# Nanobody variants against ribosomal protein bL25

The target is the large ribosomal subunit protein bL25 (L25 domain-containing protein) from Eubacteriales.

Target sequence: MIEVKIRDLKKKGRSLRNEGIITGTLKRKDGRIFNIEMNGNNLDTLVNRDGLSLSLSISFEREVINTKITRVQRDVLHHNIINVDLLEK

Starting nanobody, numbered sequentially along the chain: EVKLVESGGGLVQPGGSLRLSCAASGGTIDFQISGWYRQTPGKQRDLVADILEDGETFYGDSVKGRFTISRDNTKNTVYLQMNSLKPEDTAVYYCARYGWEAVDGDEELKGYWGQGTQVTVSS

In silico complex, binder last:
């Protein structure tokens, strides 16, 4: 289970990536969209161990949410995940 | 400025059908997600259907098999075909479409919402 928090919009995506932070989006079932961030090591570890699945459980604002990964963006040079988009199931 | 205009709601008998339309204007945004939501008074808005950029679809459990979401990119329009309608489908239906916007040298996914259209299923 991966801890996800609302993104600090004061920081640019490149700065966050330099800190090892993955950016993305979360769409809730009521249609709300959140710009999110998470620790890159946690997601890369999960994907390397279990592969990309149709379901990903996250902790968001102290709530456990089942999500689907709808898009993954990887760095062209280093191939690490830099962006992930999530749809609440 | 992106604007969504919903149409096709109305009064229908149980077992009937309606087709909702959601046309987008006022911009050239590539929508990554488009969907329909519904809300009854005093209750939380719930997902009816989503369609992703690649055409993959998701439905709320109560409408699976009866409702179909589709998209016509040439008309920049998203549809909801509602078949086998039941009284419990009575609600205000909202279209929402989500696209990227530039923010301070970066991008954010932003949602645009229609005004809602009433669907009433009653004898």
């Amino acid at each position: 289970m991966i801890e996800v928090k609302i993104r600090d919009l004061k920081k640019k995506g490149r700065s966050l990536r330099n800190e090892g932070i993955i950016t993305g989006t979360l769409k809730r079932k009521d249609g709300r969209i959140f710009n999110i961030e998470m620790n890159g090591n946690n997601l890369d570890t999960l994907v390397n161990r279990d592969g990309l699945s149709l379901s990903l459980s996250i902790s968001f604002e102290r709530e456990v949410i089942n999500t689907k990964i709808t898009r993954v963006q990887r760095d062209v040079l280093h191939h690490n995940i830099i962006n992930v988009d999530l749809l609440e199931k | 400025e992106v604007k969504l205009v919903e149409s096709g709601g109305g009064l229908v008998q149980p077992g009937g059908s309606l087709r909702l339309s959601c046309a987008a204007s006022g911009g050239t945004i590539d929508f990554q997600i488009s969907g329909w939501y519904r809300q009854t008074p005093g209750k939380q808005r719930d997902l009816v259907a989503d369609i992703l950029e690649d055409g993959e679809t998701f439905y709320g459990d109560s409408v699976k098999g009866r409702f179909t979401i589709s998209r016509d990119n040439t008309k920049n329009t998203v549809y909801l075909q509602m078949n086998s309608l039941k009284p419990e489908d009575t609600a205000v239906y909202y279209c929402a479409r989500y696209g990227w916007e530039a923010v301070d040298g970066d991008e954010e996914l932003k949602g645009y919402w229609g005004q809602g259209t009433q669907v009433t299923v009653s004898s």

All structures and binding effects described here, however plausible, are computed rather than measured.

## Design 1

The starting nanobody is the first working design. What does Leu109→Pro in its CDR3 do?

Prediction: It greatly underperforms in silico. Leu109 only grazes target Thr25 and Ile33, yet the variant has no reliable binding pose. Proline may restrict the backbone in a way this loop cannot accommodate.

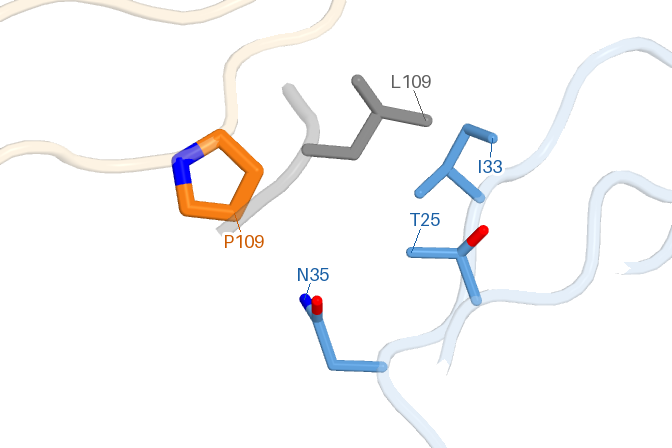
Leu109→Pro overlaid on the earlier pose near target Thr25, Ile33 and Asn35, with the old side chain gray, the new one orange and target residues blue. These views use one predicted model apiece and draw its polar contacts as dashes; the description keeps to bonds found in a majority of the models.

## Design 2

How does Tyr98→Arg in CDR3 fare?

Prediction: Modelled affinity is far lower. Tyr98 lies against target Lys27, Gly31 and Ile33 and hydrogen-bonds to the Gly31 backbone. The variant cannot be placed confidently, perhaps because arginine gives up ring packing and brings positive charge toward Lys27.

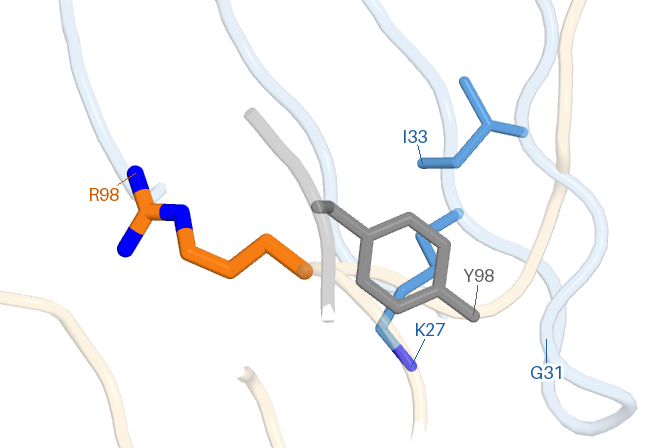
Tyr98→Arg overlaid on the earlier pose beside target Lys27, Gly31 and Ile33.

## Design 3

What follows from Glu107→Asp in CDR3?

Prediction: The substitution is expected to weaken binding. Glu107 has no lasting contact with the target, and the variant's pose is uncertain. The contacts do not explain this result.

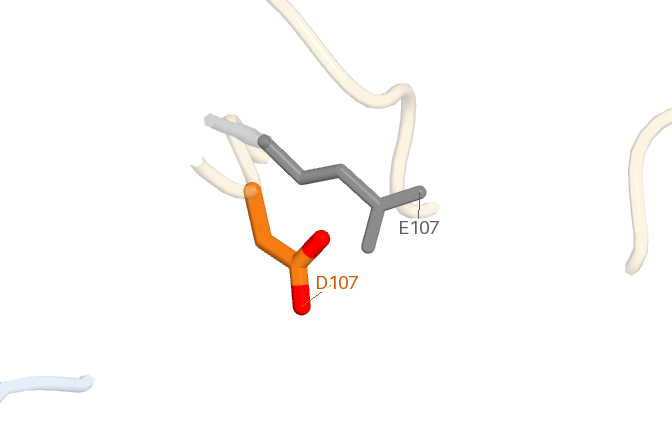
Glu107→Asp, with no target residue near enough to draw.

## Design 4

How do Ile33→Asn in CDR1 and Tyr98→Glu act together?

Prediction: The pair is predicted to destabilize the complex severely. Binder Ile33 and Tyr98 both rest against target Lys27, and no convincing pose remains after the change. Lost nonpolar packing is a plausible cause, though neither substitution can be singled out.

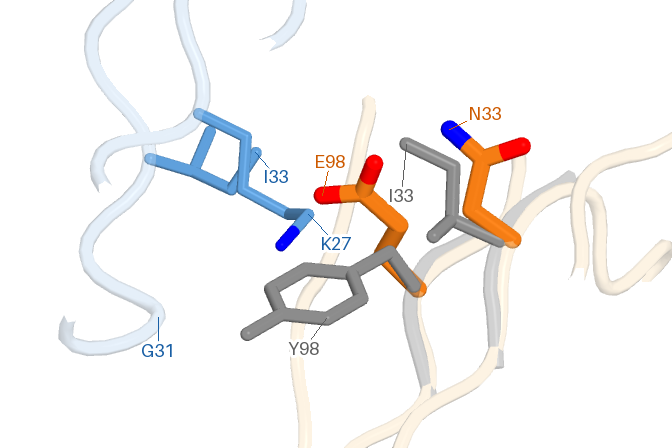
Ile33→Asn and Tyr98→Glu on the earlier pose, with target Lys27, Gly31 and Ile33.

## Design 5

What happens with Asp50→Trp in CDR2 plus Tyr98→Thr?

Prediction: This design underperforms by a wide margin in silico. It removes the acid that forms a salt bridge with target Lys27 and the ring that packs against that lysine. Either loss could account for the unresolved pose.

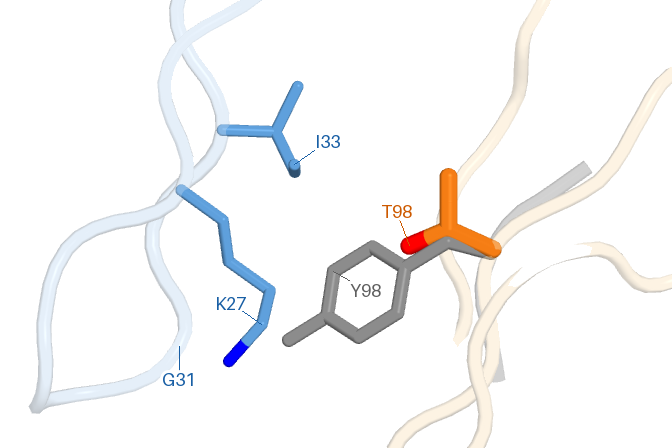
Tyr98→Thr on the earlier pose, with target Lys27, Gly31 and Ile33.

## Design 6

What is the effect of Trp100→Tyr in CDR3?

Prediction: Computed affinity is higher, and this becomes the working design. Tryptophan packs against target Thr25, Arg71 and Asp85. Tyrosine loses the Thr25 contact, keeps the others and adds a hydrogen bond to Asp85. Its hydroxyl probably suits this charged patch better than the larger ring does.

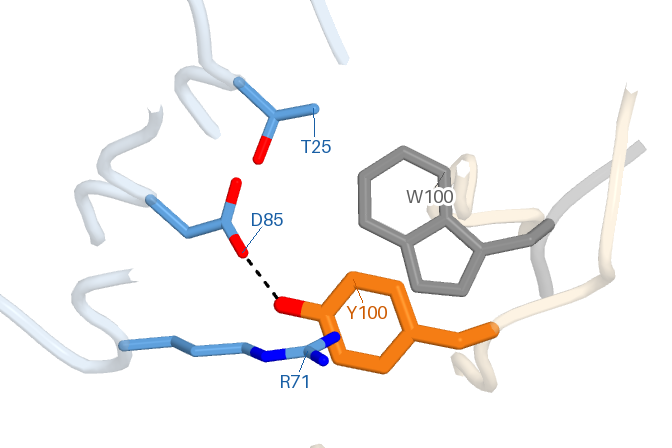
Trp100→Tyr beside target Thr25, Arg71 and Asp85.

## Design 7

With Tyr100 in place, how does Phe58→Arg in CDR2 compare?

Prediction: It is expected to weaken binding. Phe58 sits against target Lys68, Leu87 and Lys89. Arginine keeps the Leu87 contact and hydrogen-bonds to the backbone of target Glu88, but comes close to the target's positive Lys27. Repulsion and reduced packing seem to outweigh the new bond.

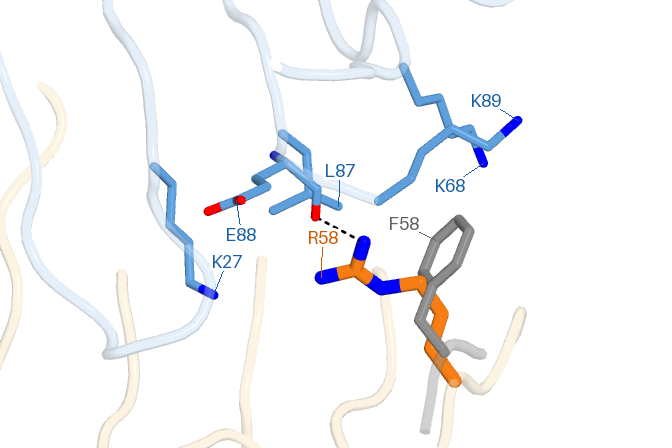
Phe58→Arg among target Lys27, Lys68, Leu87, Glu88 and Lys89.

## Design 8

What do Ile33→Val and Tyr98→His do in combination?

Prediction: Modelled affinity is much lower. In the working design, binder Ile33 touches target Lys27 and Leu87, while Tyr98 covers target Lys27, Gly31 and Ile33. The variant has no dependable pose. Its smaller side chains may leave gaps, but their effects cannot be separated.

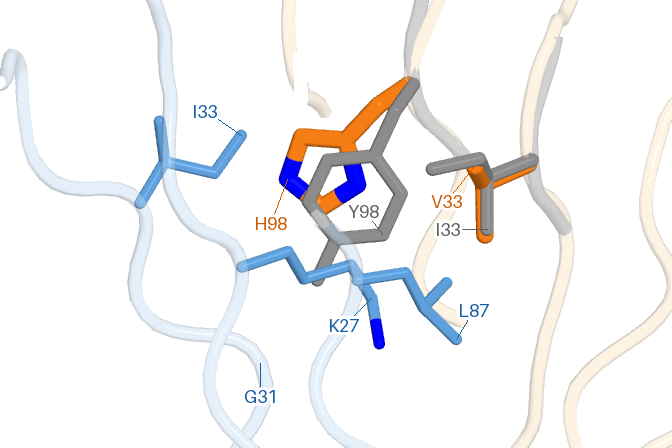
Ile33→Val and Tyr98→His on the earlier pose, with target Lys27, Gly31, Ile33 and Leu87.

## Design 9

How does the complex respond to Phe58→Trp?

Prediction: The substitution is predicted to destabilize it sharply. Phenylalanine fits against target Lys68, Leu87 and Lys89, whereas the tryptophan variant cannot be positioned reliably. The larger ring may not fit the same space.

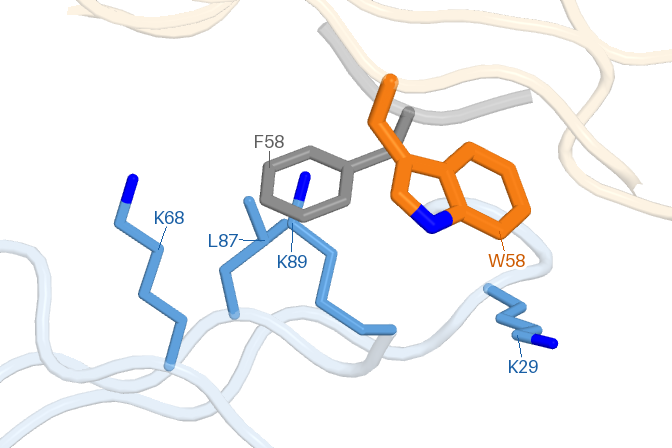
Phe58→Trp near target Lys29, Lys68, Leu87 and Lys89.

## Design 10

What comes of Ser34→Thr in CDR1 together with Tyr98→Phe?

Prediction: The design greatly underperforms in silico, and its pose is uncertain. Phenylalanine lacks the hydroxyl needed for the hydrogen bond to target Gly31, which may be the cause. Binder Ser34 has no persistent target contact, but threonine there could act indirectly.

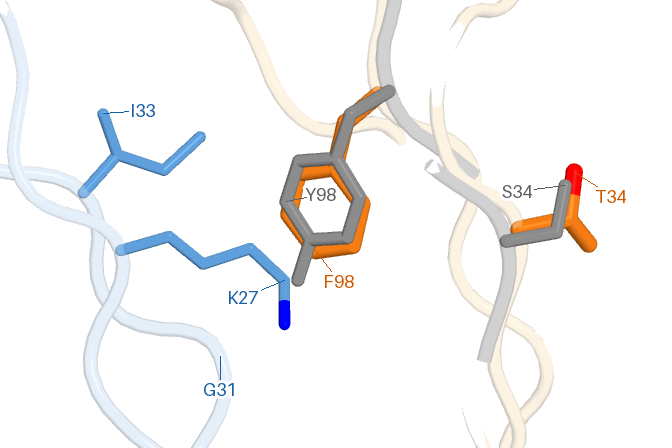
Ser34→Thr and Tyr98→Phe with target Lys27, Gly31 and Ile33.

## Design 11

How does the binder fare with Tyr100→Gly and Leu109→Asn?

Prediction: These substitutions are expected to weaken binding greatly. They remove the ring that meets target Arg71 and Asp85, its hydrogen bond to Asp85, and the leucine against target Ile33. No trustworthy pose emerges. Glycine may also loosen CDR3, though either substitution could be responsible.

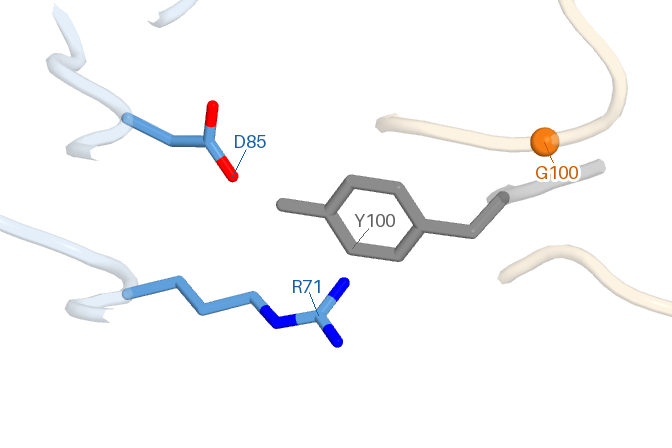
Tyr100→Gly overlaid on the earlier pose beside target Arg71 and Asp85.

## Design 12

What results from pairing Ile33→Arg with Phe58→Trp?

Prediction: Computed affinity is far lower. Both original residues pack against target Leu87, and the variant has no clear pose. Arg33 might repel target Lys27, but Phe58→Trp alone produces a large drop in Design 9, so arginine's share is unknown.

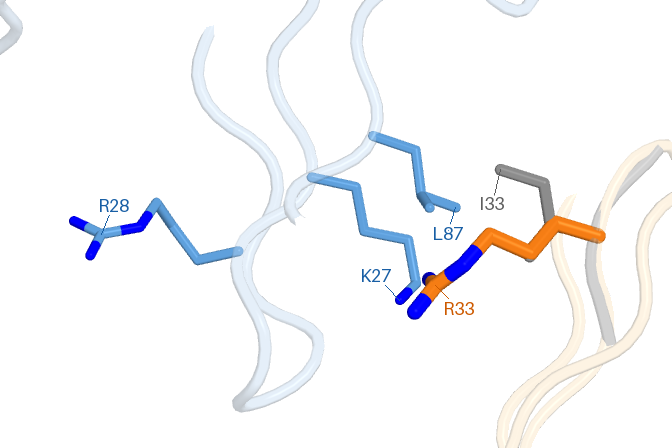
Ile33→Arg on the earlier pose, with target Lys27, Arg28 and Leu87.

## Design 13

What does Ile33→Phe do on its own?

Prediction: It is predicted to destabilize the complex substantially. Isoleucine nestles against target Lys27 and Leu87, while the variant finds no convincing placement. Both side chains are hydrophobic, so size and shape probably matter here.

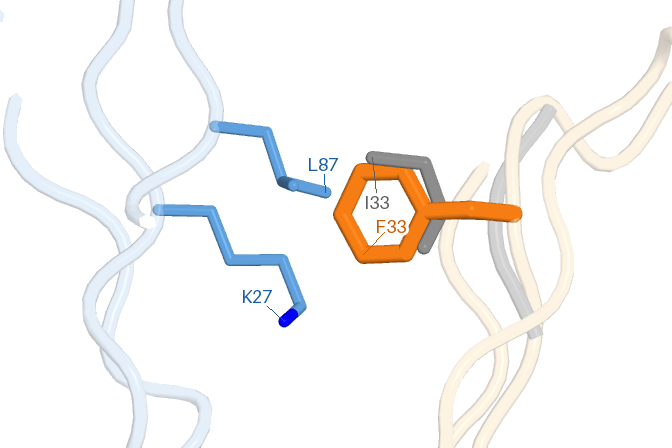
Ile33→Phe overlaid on the earlier pose beside target Lys27 and Leu87.

## Design 14

How do Ile29→Leu in CDR1 and Leu109→Met perform together?

Prediction: The pair outperforms the working design in silico, and both are carried forward. Binder position 29 has no steady target contact before or after. Leu109 packs only against target Ile33, whereas Met109 also reaches target Thr25 and makes a backbone hydrogen bond to Asn35.

Elsewhere in CDR3, Tyr100 trades packing on target Arg71 for Thr25 and gains a hydrogen bond to Asn83. Binder Asp104 gains a backbone hydrogen bond to target Lys12. The flexible, unbranched methionine may let the loop settle differently, although this design alone cannot show that.

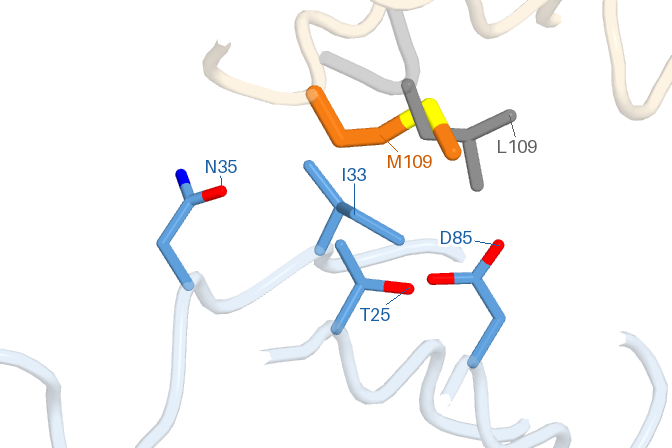
Leu109→Met near target Thr25, Ile33, Asn35 and Asp85.

## Design 15

What is the effect of Asp104→Asn in CDR3?

Prediction: Modelled affinity is about the same, and the working design keeps Asp104. Both residues make the backbone hydrogen bond to target Lys12, which suggests that side-chain charge matters little here.

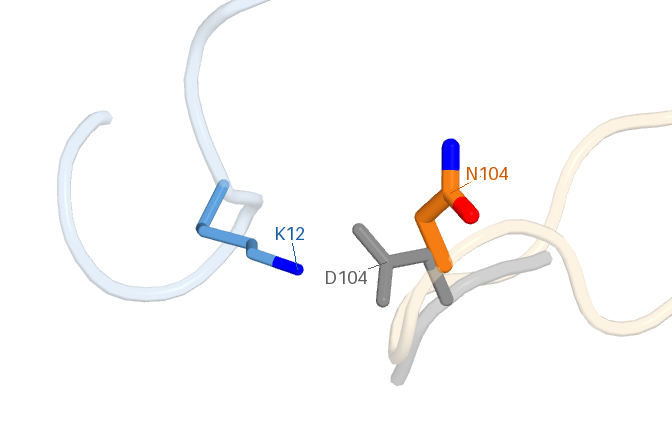
Asp104→Asn beside target Lys12.

## Design 16

What happens with Met109→Leu while the binder keeps Leu29?

Prediction: The design underperforms in silico, so Met109 stays. Leucine keeps target Ile33 but loses Thr25 and Asn35. Binder Tyr100 returns to target Arg71 at the expense of Thr25 and Asn83, and Asp104 loses its bond to target Lys12. Added packing of binder Ile33 on target Leu87, and of binder Tyr37 on target Lys29, apparently does not compensate. This reversal isolates methionine's contribution to Design 14.

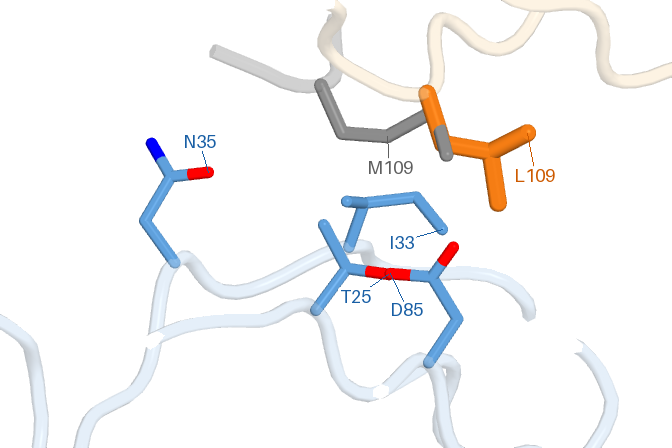
Met109→Leu near target Thr25, Ile33, Asn35 and Asp85.

## Design 17

How does Glu108→Ile in CDR3 compare?

Prediction: It is predicted to strengthen binding and joins the working design. Glutamate packs against target Leu9, while isoleucine only brushes target Arg7, Leu9 and Asn35. A nonpolar side chain may be easier to accommodate near leucine, but such light contacts do not explain the gain.

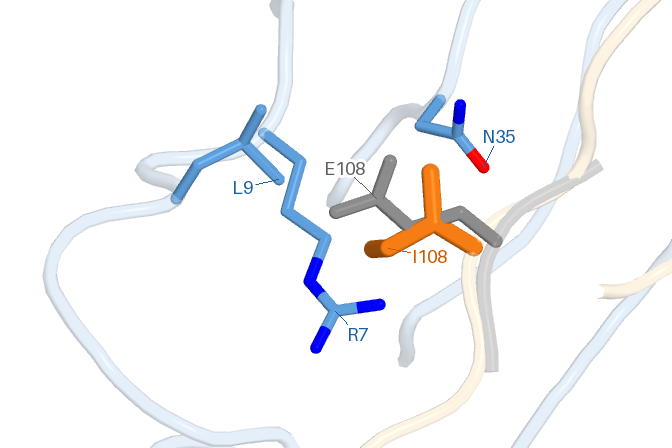
Glu108→Ile near target Arg7, Leu9 and Asn35.

## Design 18

With Ile108 in the binder, what does Asp104→Asn do?

Prediction: Computed affinity is essentially unchanged, and Asp104 is retained. The backbone hydrogen bond to target Lys12 gives way to a glancing contact, suggesting that this bond contributes little.

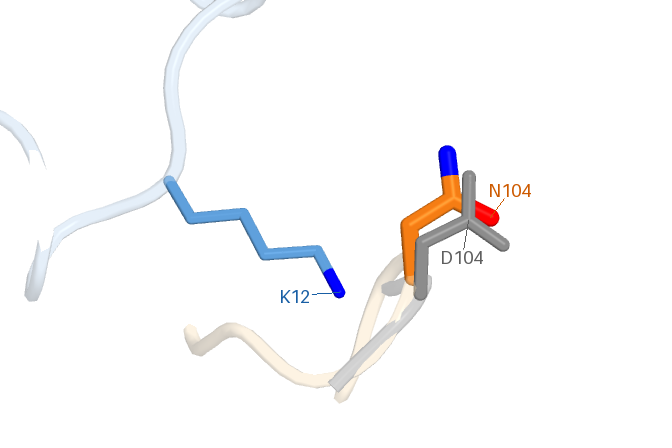
Asp104→Asn next to target Lys12.

## What this target wants from a binder

Design 17 is the best overall, carrying Ile29→Leu, Trp100→Tyr, Glu108→Ile and Leu109→Met. It far outperforms the starting nanobody in silico, and its interface is predicted with moderate confidence.

Final sequence: EVKLVESGGGLVQPGGSLRLSCAASGGTLDFQISGWYRQTPGKQRDLVADILEDGETFYGDSVKGRFTISRDNTKNTVYLQMNSLKPEDTAVYYCARYGYEAVDGDEIMKGYWGQGTQVTVSS

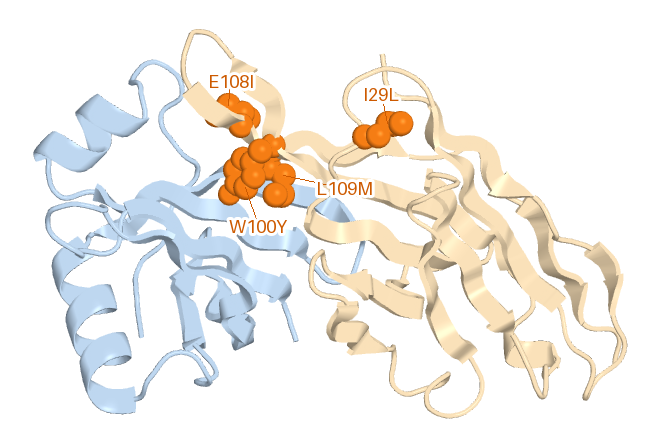
The whole final complex, with the target pale blue, the binder pale orange and side chains that differ from the start as orange spheres.

The predictions favor a close fit around target Lys27, supplied by the binder's branched Ile33, acidic Asp50, and Tyr37 and Tyr98. Every design that replaces Tyr98 has far lower predicted affinity, although only arginine is tested alone. Nearby, binder position 58 favors phenylalanine against target Lys68 and Leu87. Framework Arg45, Leu47 and Trp113 meet target Asp30, Lys29 and Gly31 respectively, but are never varied.

In CDR3, the predictions favor a hydrogen-bonding ring at 100, facing target Asn83 and Asp85, and flexible, nonpolar methionine at 109, against target Thr25 and Ile33. Isoleucine is preferred to glutamate at 108 for unclear reasons, and 104 accepts aspartate or asparagine. Binder Asp106, also never varied, forms a salt bridge with target Arg7.

The predictions disfavor bulkier aromatic side chains at binder positions 33 and 58, positive charge near target Lys27, and proline at 109 or aspartate at 107 in CDR3.